Designing a minibinder for a YrhB domain-containing protein

The target is a YrhB domain-containing protein from Streptomycetaceae.

Target sequence: MISKERAVGLVESLLARERLTREEPVPELAVYRVEEHAVGWLVFWNSAEYARTHDLRDNLVGSGPYLVDRHDGSIHHVPATTMAEDWGELYLRQVRGGTASDPLVIALQELLRSSGTTAAMQYLRREAPLLGLQDVKVFVAAVSGGVRPPDELVSLTWKRDTCSRPDIETLTNPVA

Starting binder: SKEEEFERVKKILKRNFKRFIRALREAAEENGGDPYASPEVLEARAKYVETEARFFDLWAELRQ

Predicted starting complex, target first:
Amino acid sequence: MISKERAVGLVESLLARERLTREEPVPELAVYRVEEHAVGWLVFWNSAEYARTHDLRDNLVGSGPYLVDRHDGSIHHVPATTMAEDWGELYLRQVRGGTASDPLVIALQELLRSSGTTAAMQYLRREAPLLGLQDVKVFVAAVSGGVRPPDELVSLTWKRDTCSRPDIETLTNPVA
Amino acid sequence: SKEEEFERVKKILKRNFKRFIRALREAAEENGGDPYASPEVLEARAKYVETEARFFDLWAELRQ
């Protein structure tokens, strides 16, 4: 069982490491709120200045909380758009339900096999609306060739800002 | 009520996120350079950041 204090410490260590690995100067980061949930601890963070002032000029975009798993201490990033959905059910299904391959890629592989490239591209456009037309072509070509799509395109399929499924990103090798 | 406002803010959050990501992609395709130099990207980012902050404020208020 992971304690509140341990969860905060893990996230603070992560924030320190993230600050050091960025190419741009990054303001000091701070934890400002912690919530207990059945699956673990939600640890809210932002710039230290925003935590102190609540001035929107100091607010960091994409500052959704980290979830620290109650049992094993694994760290997951939960974007605000995912928190706007039933994120706890998604966590149980996505993380506790297994390590299966990306369902989007599996569906694309089946469509390529059964219905061809045009059907796969149409499906990908519906499921990942943030991808442009050229991005869809590149993504489908990679899947058809049996190679991993470019990481930046895969990331866009995770950022569901329509009625698509939300995502949770599991972090490997937490700093602490 | 706070609950009704929270539901409205959830919808706005999703919409503003989509607009921000679209602006990022369009700016990157046009310039090939830093999309954050684009005024359209900066405006969309500011709207999303404001909505994200409001979302977390309401989240905290409703869970007191």

All structures and outcomes here are computed predictions, not experimental measurements.

Problem: Does glutamate in place of the binder's Asp57 impair predicted binding?

Solution: No, predicted binding is intact. Asp57, in the second helix, only grazes the target's His54, and the longer glutamate finds no lasting partner. The template, meaning the best design so far, remains the starting binder.

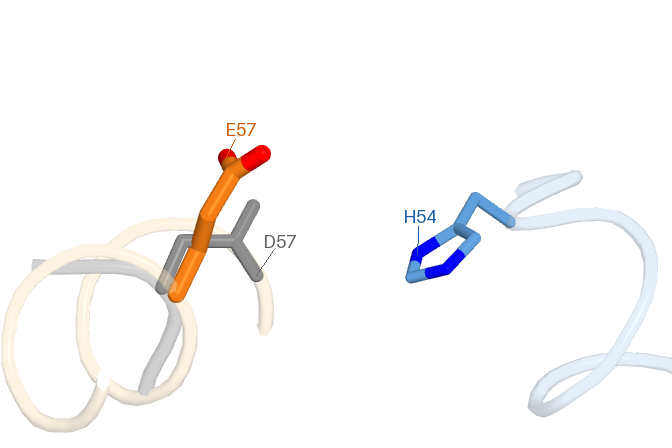
Glutamate in place of Asp57 near His54, with the old side chain gray, the new one orange and target residues blue. Here and below, any dashes link polar atoms that lie close in one sampled model; the description keeps to bonds found in a majority of the models.

Problem: Is a mutant with threonine in place of Lys18, leucine in place of Arg25 and threonine in place of Glu52 expected to bind more tightly or more loosely than the template?

Solution: More loosely, the prediction says, so the template stays. First-helix positions 18 and 25 make no steady contact before or after. Glu52, in the second helix, hydrogen-bonds to the backbone of target Gly62 and rests against Ala80, while the shorter threonine only brushes Ala80. That lost reach may be responsible, although no mutation is isolated and other contacts rearrange.

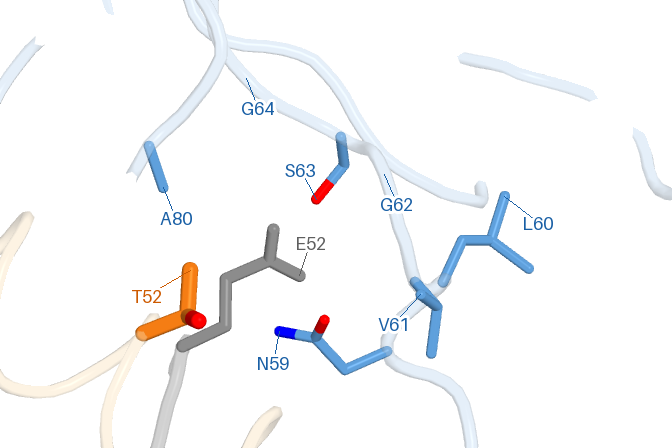
Threonine in place of Glu52, with target Asn59 through Gly64 and Ala80.

Problem: Does glycine in place of Ala60 weaken or strengthen the binder's predicted grip?

Solution: Neither; the modelled grip is essentially unchanged. This second-helix alanine leans on the target's Arg33, which glycine hardly reaches, so its methyl group seems to contribute little. The template keeps alanine.

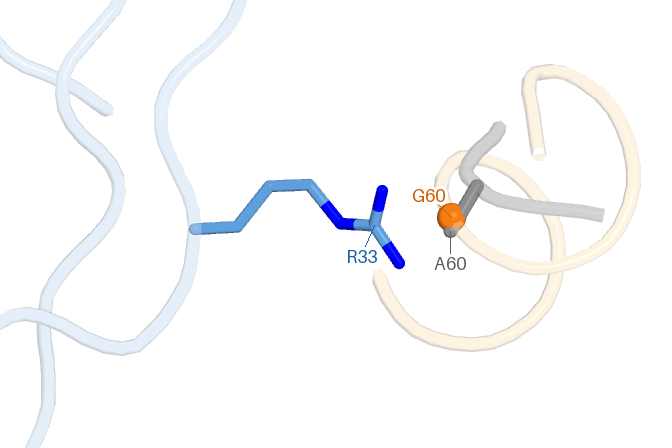
Glycine in place of Ala60, beside target Arg33.

Problem: Which is predicted to bind more strongly, the template or a mutant with histidine in place of Lys14?

Solution: They look equivalent in the prediction. Lys14, in the first helix, forms a salt bridge with the target's Glu85. Histidine hydrogen-bonds to Glu85 instead and lies against it, Thr81 and Ala84, apparently an even trade. Lysine stays.

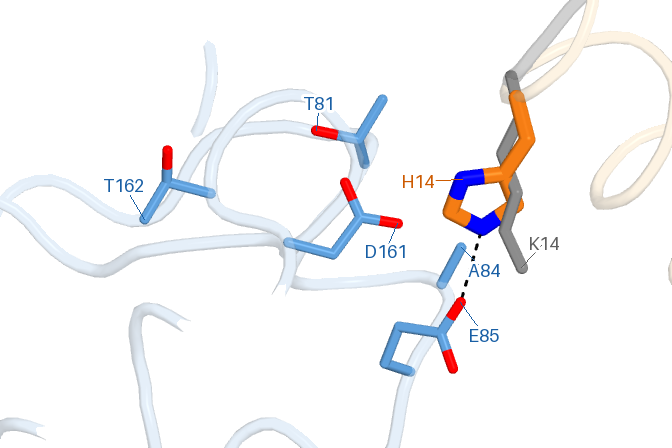
Histidine in place of Lys14, with target Thr81, Ala84 and Glu85.

Problem: Are leucine in place of Lys10, methionine in place of Lys18 and tyrosine in place of Arg25 tolerated together?

Solution: No, predicted affinity falls sharply, and the mutant is dropped. Of these first-helix residues, only Lys10 steadily touches the target, at Ala84. The mutant cannot be placed reliably, so contacts offer no explanation. Replacing three positive charges with greasier side chains might matter, but none can be singled out.

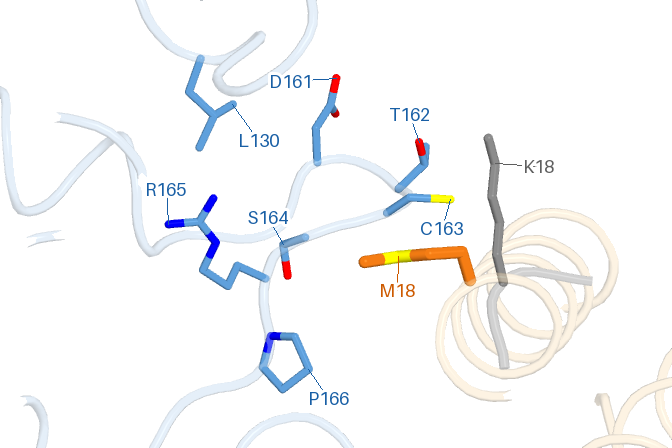
Methionine in place of Lys18, with target Leu130 and Asp161 through Pro166.

Problem: Is tyrosine in place of Phe17 expected to impair binding?

Solution: Yes, modelled binding is impaired. Both rings sit against the target's Thr81, but tyrosine also meets Val147 and hydrogen-bonds to the Arg148 backbone. The binder shifts, its first helix gaining contacts with target Ala141 and Pro150 while its Val49 loses hold of target Asn59. The added hydroxyl seems to favor a poorer arrangement, and phenylalanine stays.

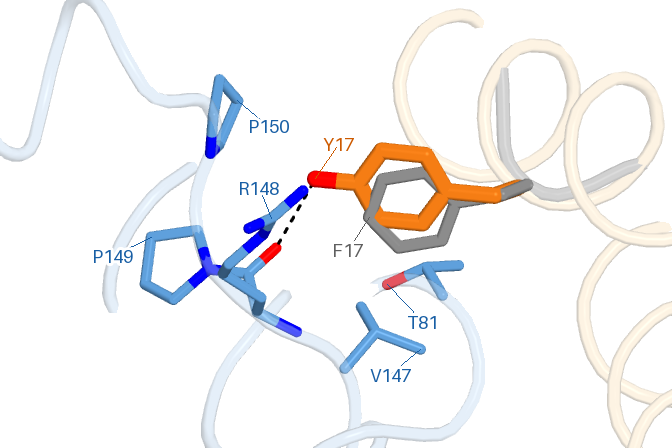
Tyrosine in place of Phe17 near target Thr81, Val147 and Arg148, with the old binder overlaid on the new pose.

Problem: Does valine in place of Ile21 make computed binding tighter or looser?

Solution: Neither; the mutant is expected to bind about as well. Neither side chain keeps contact with the target from this first-helix position, so trimming a methyl group plausibly costs nothing. The template is unchanged.

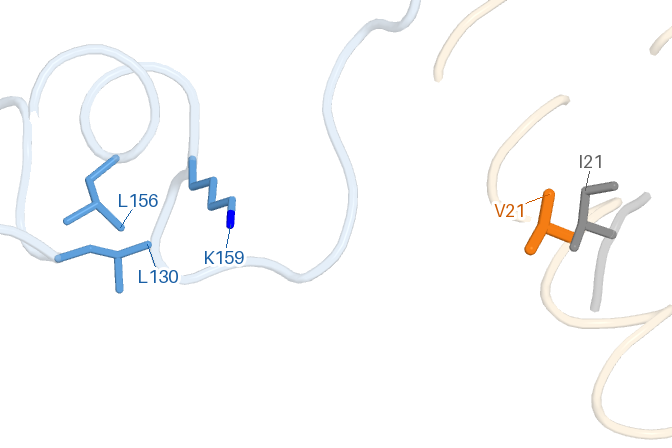
Valine in place of Ile21, with target Leu130, Leu156 and Lys159.

Problem: Do arginine in place of Lys18, serine in place of Arg63 and aspartate in place of Gln64 weaken or strengthen the modelled grip?

Solution: They strengthen the predicted grip, and this mutant becomes the template. Position 18 still has no steady partner. At the end of the second helix, serine skims the target's Arg33 and Glu35, much as Arg63 did. The terminal Gln64 had no partner, but aspartate forms a salt bridge with Arg33. A more negative tail probably suits that arginine, though the mutations are not tested separately.

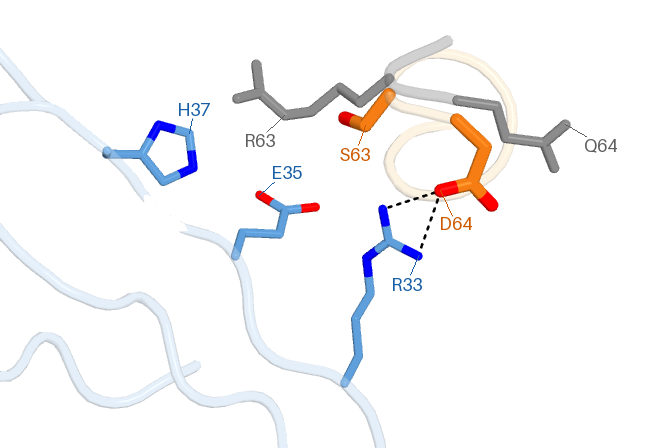
Serine in place of Arg63 and aspartate in place of Gln64, with target Arg33, Glu35 and His37.

Problem: Which is expected to bind more strongly, the template or a mutant with arginine in place of Leu13, glycine in place of Ala53 and tyrosine in place of Trp59?

Solution: The template, by a wide predicted margin, so it stays. The mutant has no dependable pose. In the template, first-helix Leu13 covers the target's Ala80 and Thr81. On the second helix, Ala53 makes only glancing contact, while Trp59 hydrogen-bonds to target Glu35 and nestles against Phe44, Met83 and Trp87. Adding charge or shrinking the ring could each spoil this largely nonpolar fit.

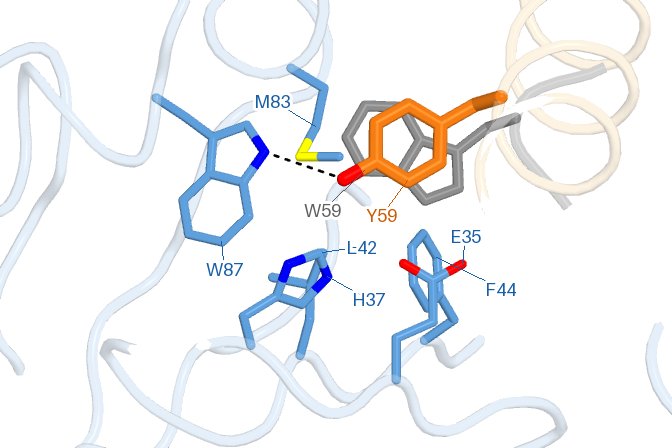
Tyrosine in place of Trp59, with target Glu35, Phe44, Met83 and Trp87.

Problem: Are arginine in place of Lys10, serine in place of Ala60 and histidine in place of Asp64 tolerated together?

Solution: No, much of the predicted affinity is lost, and the template stands. Lys10 touches the target's Ala84, Ala60 touches its Arg33, and Asp64 pairs with that arginine's charge. Histidine would forfeit this salt bridge, but with three mutations and no trustworthy pose, the cause is uncertain.

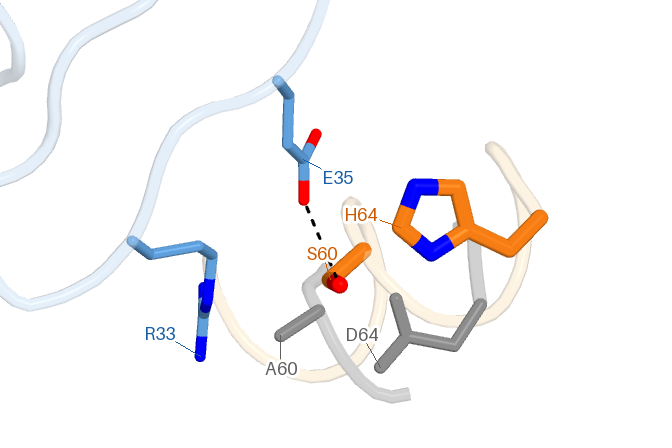
Serine in place of Ala60 and histidine in place of Asp64, with target Arg33 and Glu35.

Problem: Do leucine in place of Phe17, histidine in place of Phe56 and alanine in place of Trp59 impair computed binding?

Solution: Yes, predicted binding is severely impaired, and the mutant is discarded. No convincing pose emerges. In the template, Phe17 meets the target's Thr81, and second-helix Phe56 lies against its Phe44, Gly64, Pro65, Ala80 and Met83, with Trp59 alongside. Smaller or more polar replacements probably leave this hydrophobic patch poorly covered, though their separate effects are unknown.

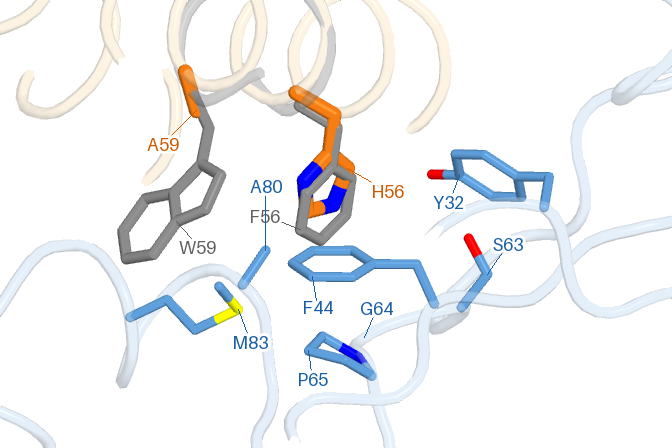
Histidine in place of Phe56 and alanine in place of Trp59, overlaid on the earlier pose, with target Phe44, Pro65, Ala80 and Met83.

Problem: In the current template, does glutamate in place of Asp57 make modelled binding tighter or looser?

Solution: Neither; predicted binding is again about the same. Aspartate brushes the target's Tyr50 and His54, and glutamate holds on to nothing, suggesting a peripheral position. Aspartate stays.

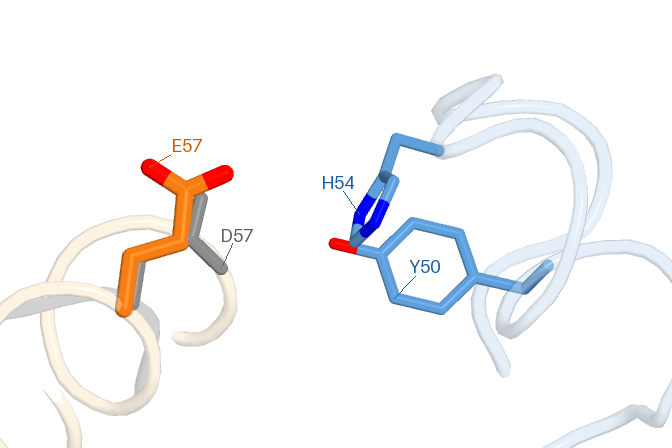
Glutamate in place of Asp57, with target Tyr50 and His54.

Problem: Is glutamate in place of Ala53 predicted to weaken or strengthen the grip?

Solution: It greatly weakens the modelled grip, so alanine stays. Alanine sits lightly by the target's Tyr50, Leu56 and Asn59, whereas glutamate hydrogen-bonds to Tyr50 and His54. Other contacts rearrange: binder Arg45 gains bonds to the target backbone, but binder Glu52 loses its bond to target Gly62, and Val49 leaves target Val61. The larger, charged side chain may unseat the helix at a cost the new bonds cannot repay.

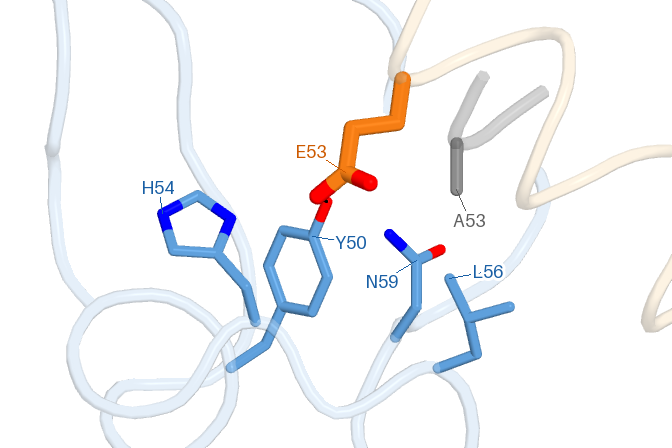
Glutamate in place of Ala53, with target Tyr50, His54, Leu56 and Asn59.

Problem: Which is predicted to bind more strongly, the template or a mutant with glycine in place of Val49?

Solution: The mutant appears stronger in the prediction and becomes the template. Glycine gives up valine's packing against the target's Asn59 and Val61 but keeps the backbone hydrogen bond to Asn59. Binder Glu52 now also presses on target Gly62 and bonds to the Ser63 backbone. Although glycine usually destabilizes helices, removing bulk here may let the second helix settle closer to this target loop.

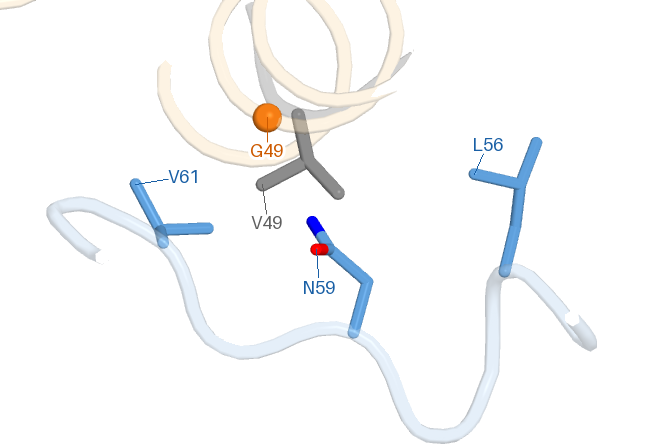
Glycine in place of Val49, with target Leu56, Asn59 and Val61.

Problem: Are arginine in place of Lys10, phenylalanine in place of Leu13 and leucine in place of Lys14 tolerated together?

Solution: No, predicted affinity drops, and the template is kept. Arginine adds a hydrogen bond to the target's Ala84 backbone, and phenylalanine extends leucine's coverage to Ala84. Leu14 touches target Thr81 and Ala84 but loses the salt bridge to Glu85. Binder Glu52, Phe55 and Phe56 each shed some packing. The lost bridge or extra first-helix bulk could be responsible.

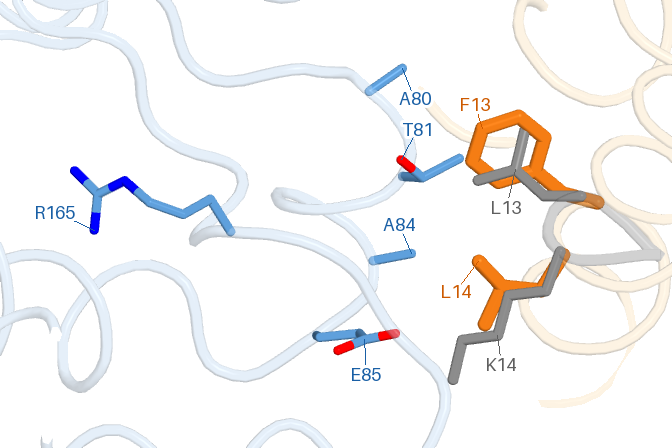
Phenylalanine in place of Leu13 and leucine in place of Lys14, with target Ala80, Thr81, Ala84 and Glu85.

Problem: Is aspartate in place of Glu52 expected to impair binding?

Solution: Yes, computed binding is impaired, and glutamate stays. Glutamate hydrogen-bonds to the backbone of target Gly62 and Ser63 and rests on Ala80, while aspartate merely skims them. Since the charge is the same, length appears to matter, which also fits the earlier threonine mutant.

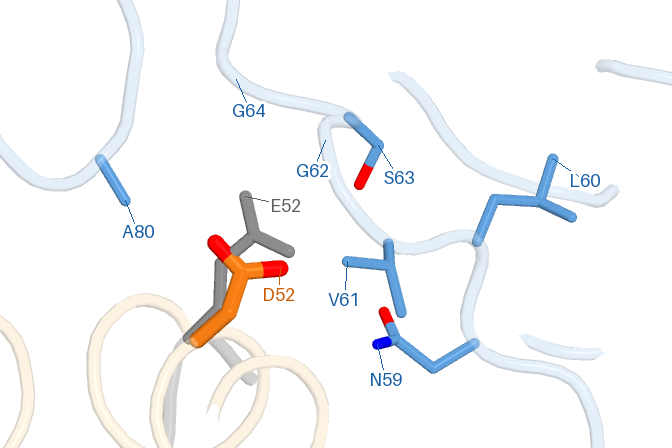
Aspartate in place of Glu52, with target Asn59 through Gly64 and Ala80.

The best design carries arginine in place of Lys18, glycine in place of Val49, serine in place of Arg63 and aspartate in place of Gln64. It is predicted to bind far better than the starting binder, with a confidently modelled interface, although its Arg18 lies near the like-charged target Arg165.

Final binder: SKEEEFERVKKILKRNFRRFIRALREAAEENGGDPYASPEVLEARAKYGETEARFFDLWAELSD

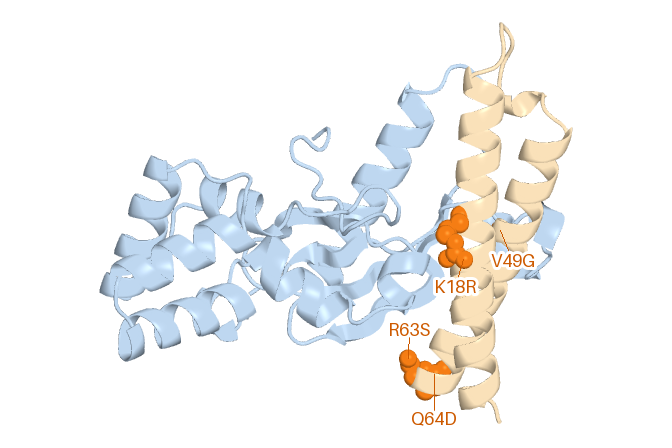
The final complex, with the target pale blue, the binder pale orange and side chains that differ from the start as orange spheres.

For this target, the predictions favor large hydrophobic side chains at binder Phe55, Phe56 and Trp59, covering the target surface around Phe44, Ala80 and Met83, with Leu13 and Phe17 against target Thr81. That support comes from contacts and combined mutations more than from individual tests. They also favor glycine at binder position 49, a small residue at 53 and glutamate at 52 to reach the backbone of target Gly62 and Ser63. At the edges, they favor lysine or histidine at 14 facing target Glu85, and an acidic tail facing target Arg33.

Binder positions 21, 57 and 60 accept the single conservative mutations tried. The predictions argue against shortening Glu52, stripping the aromatic core, or introducing tyrosine at 17 or glutamate at 53, where new hydrogen bonds come at the expense of existing ones.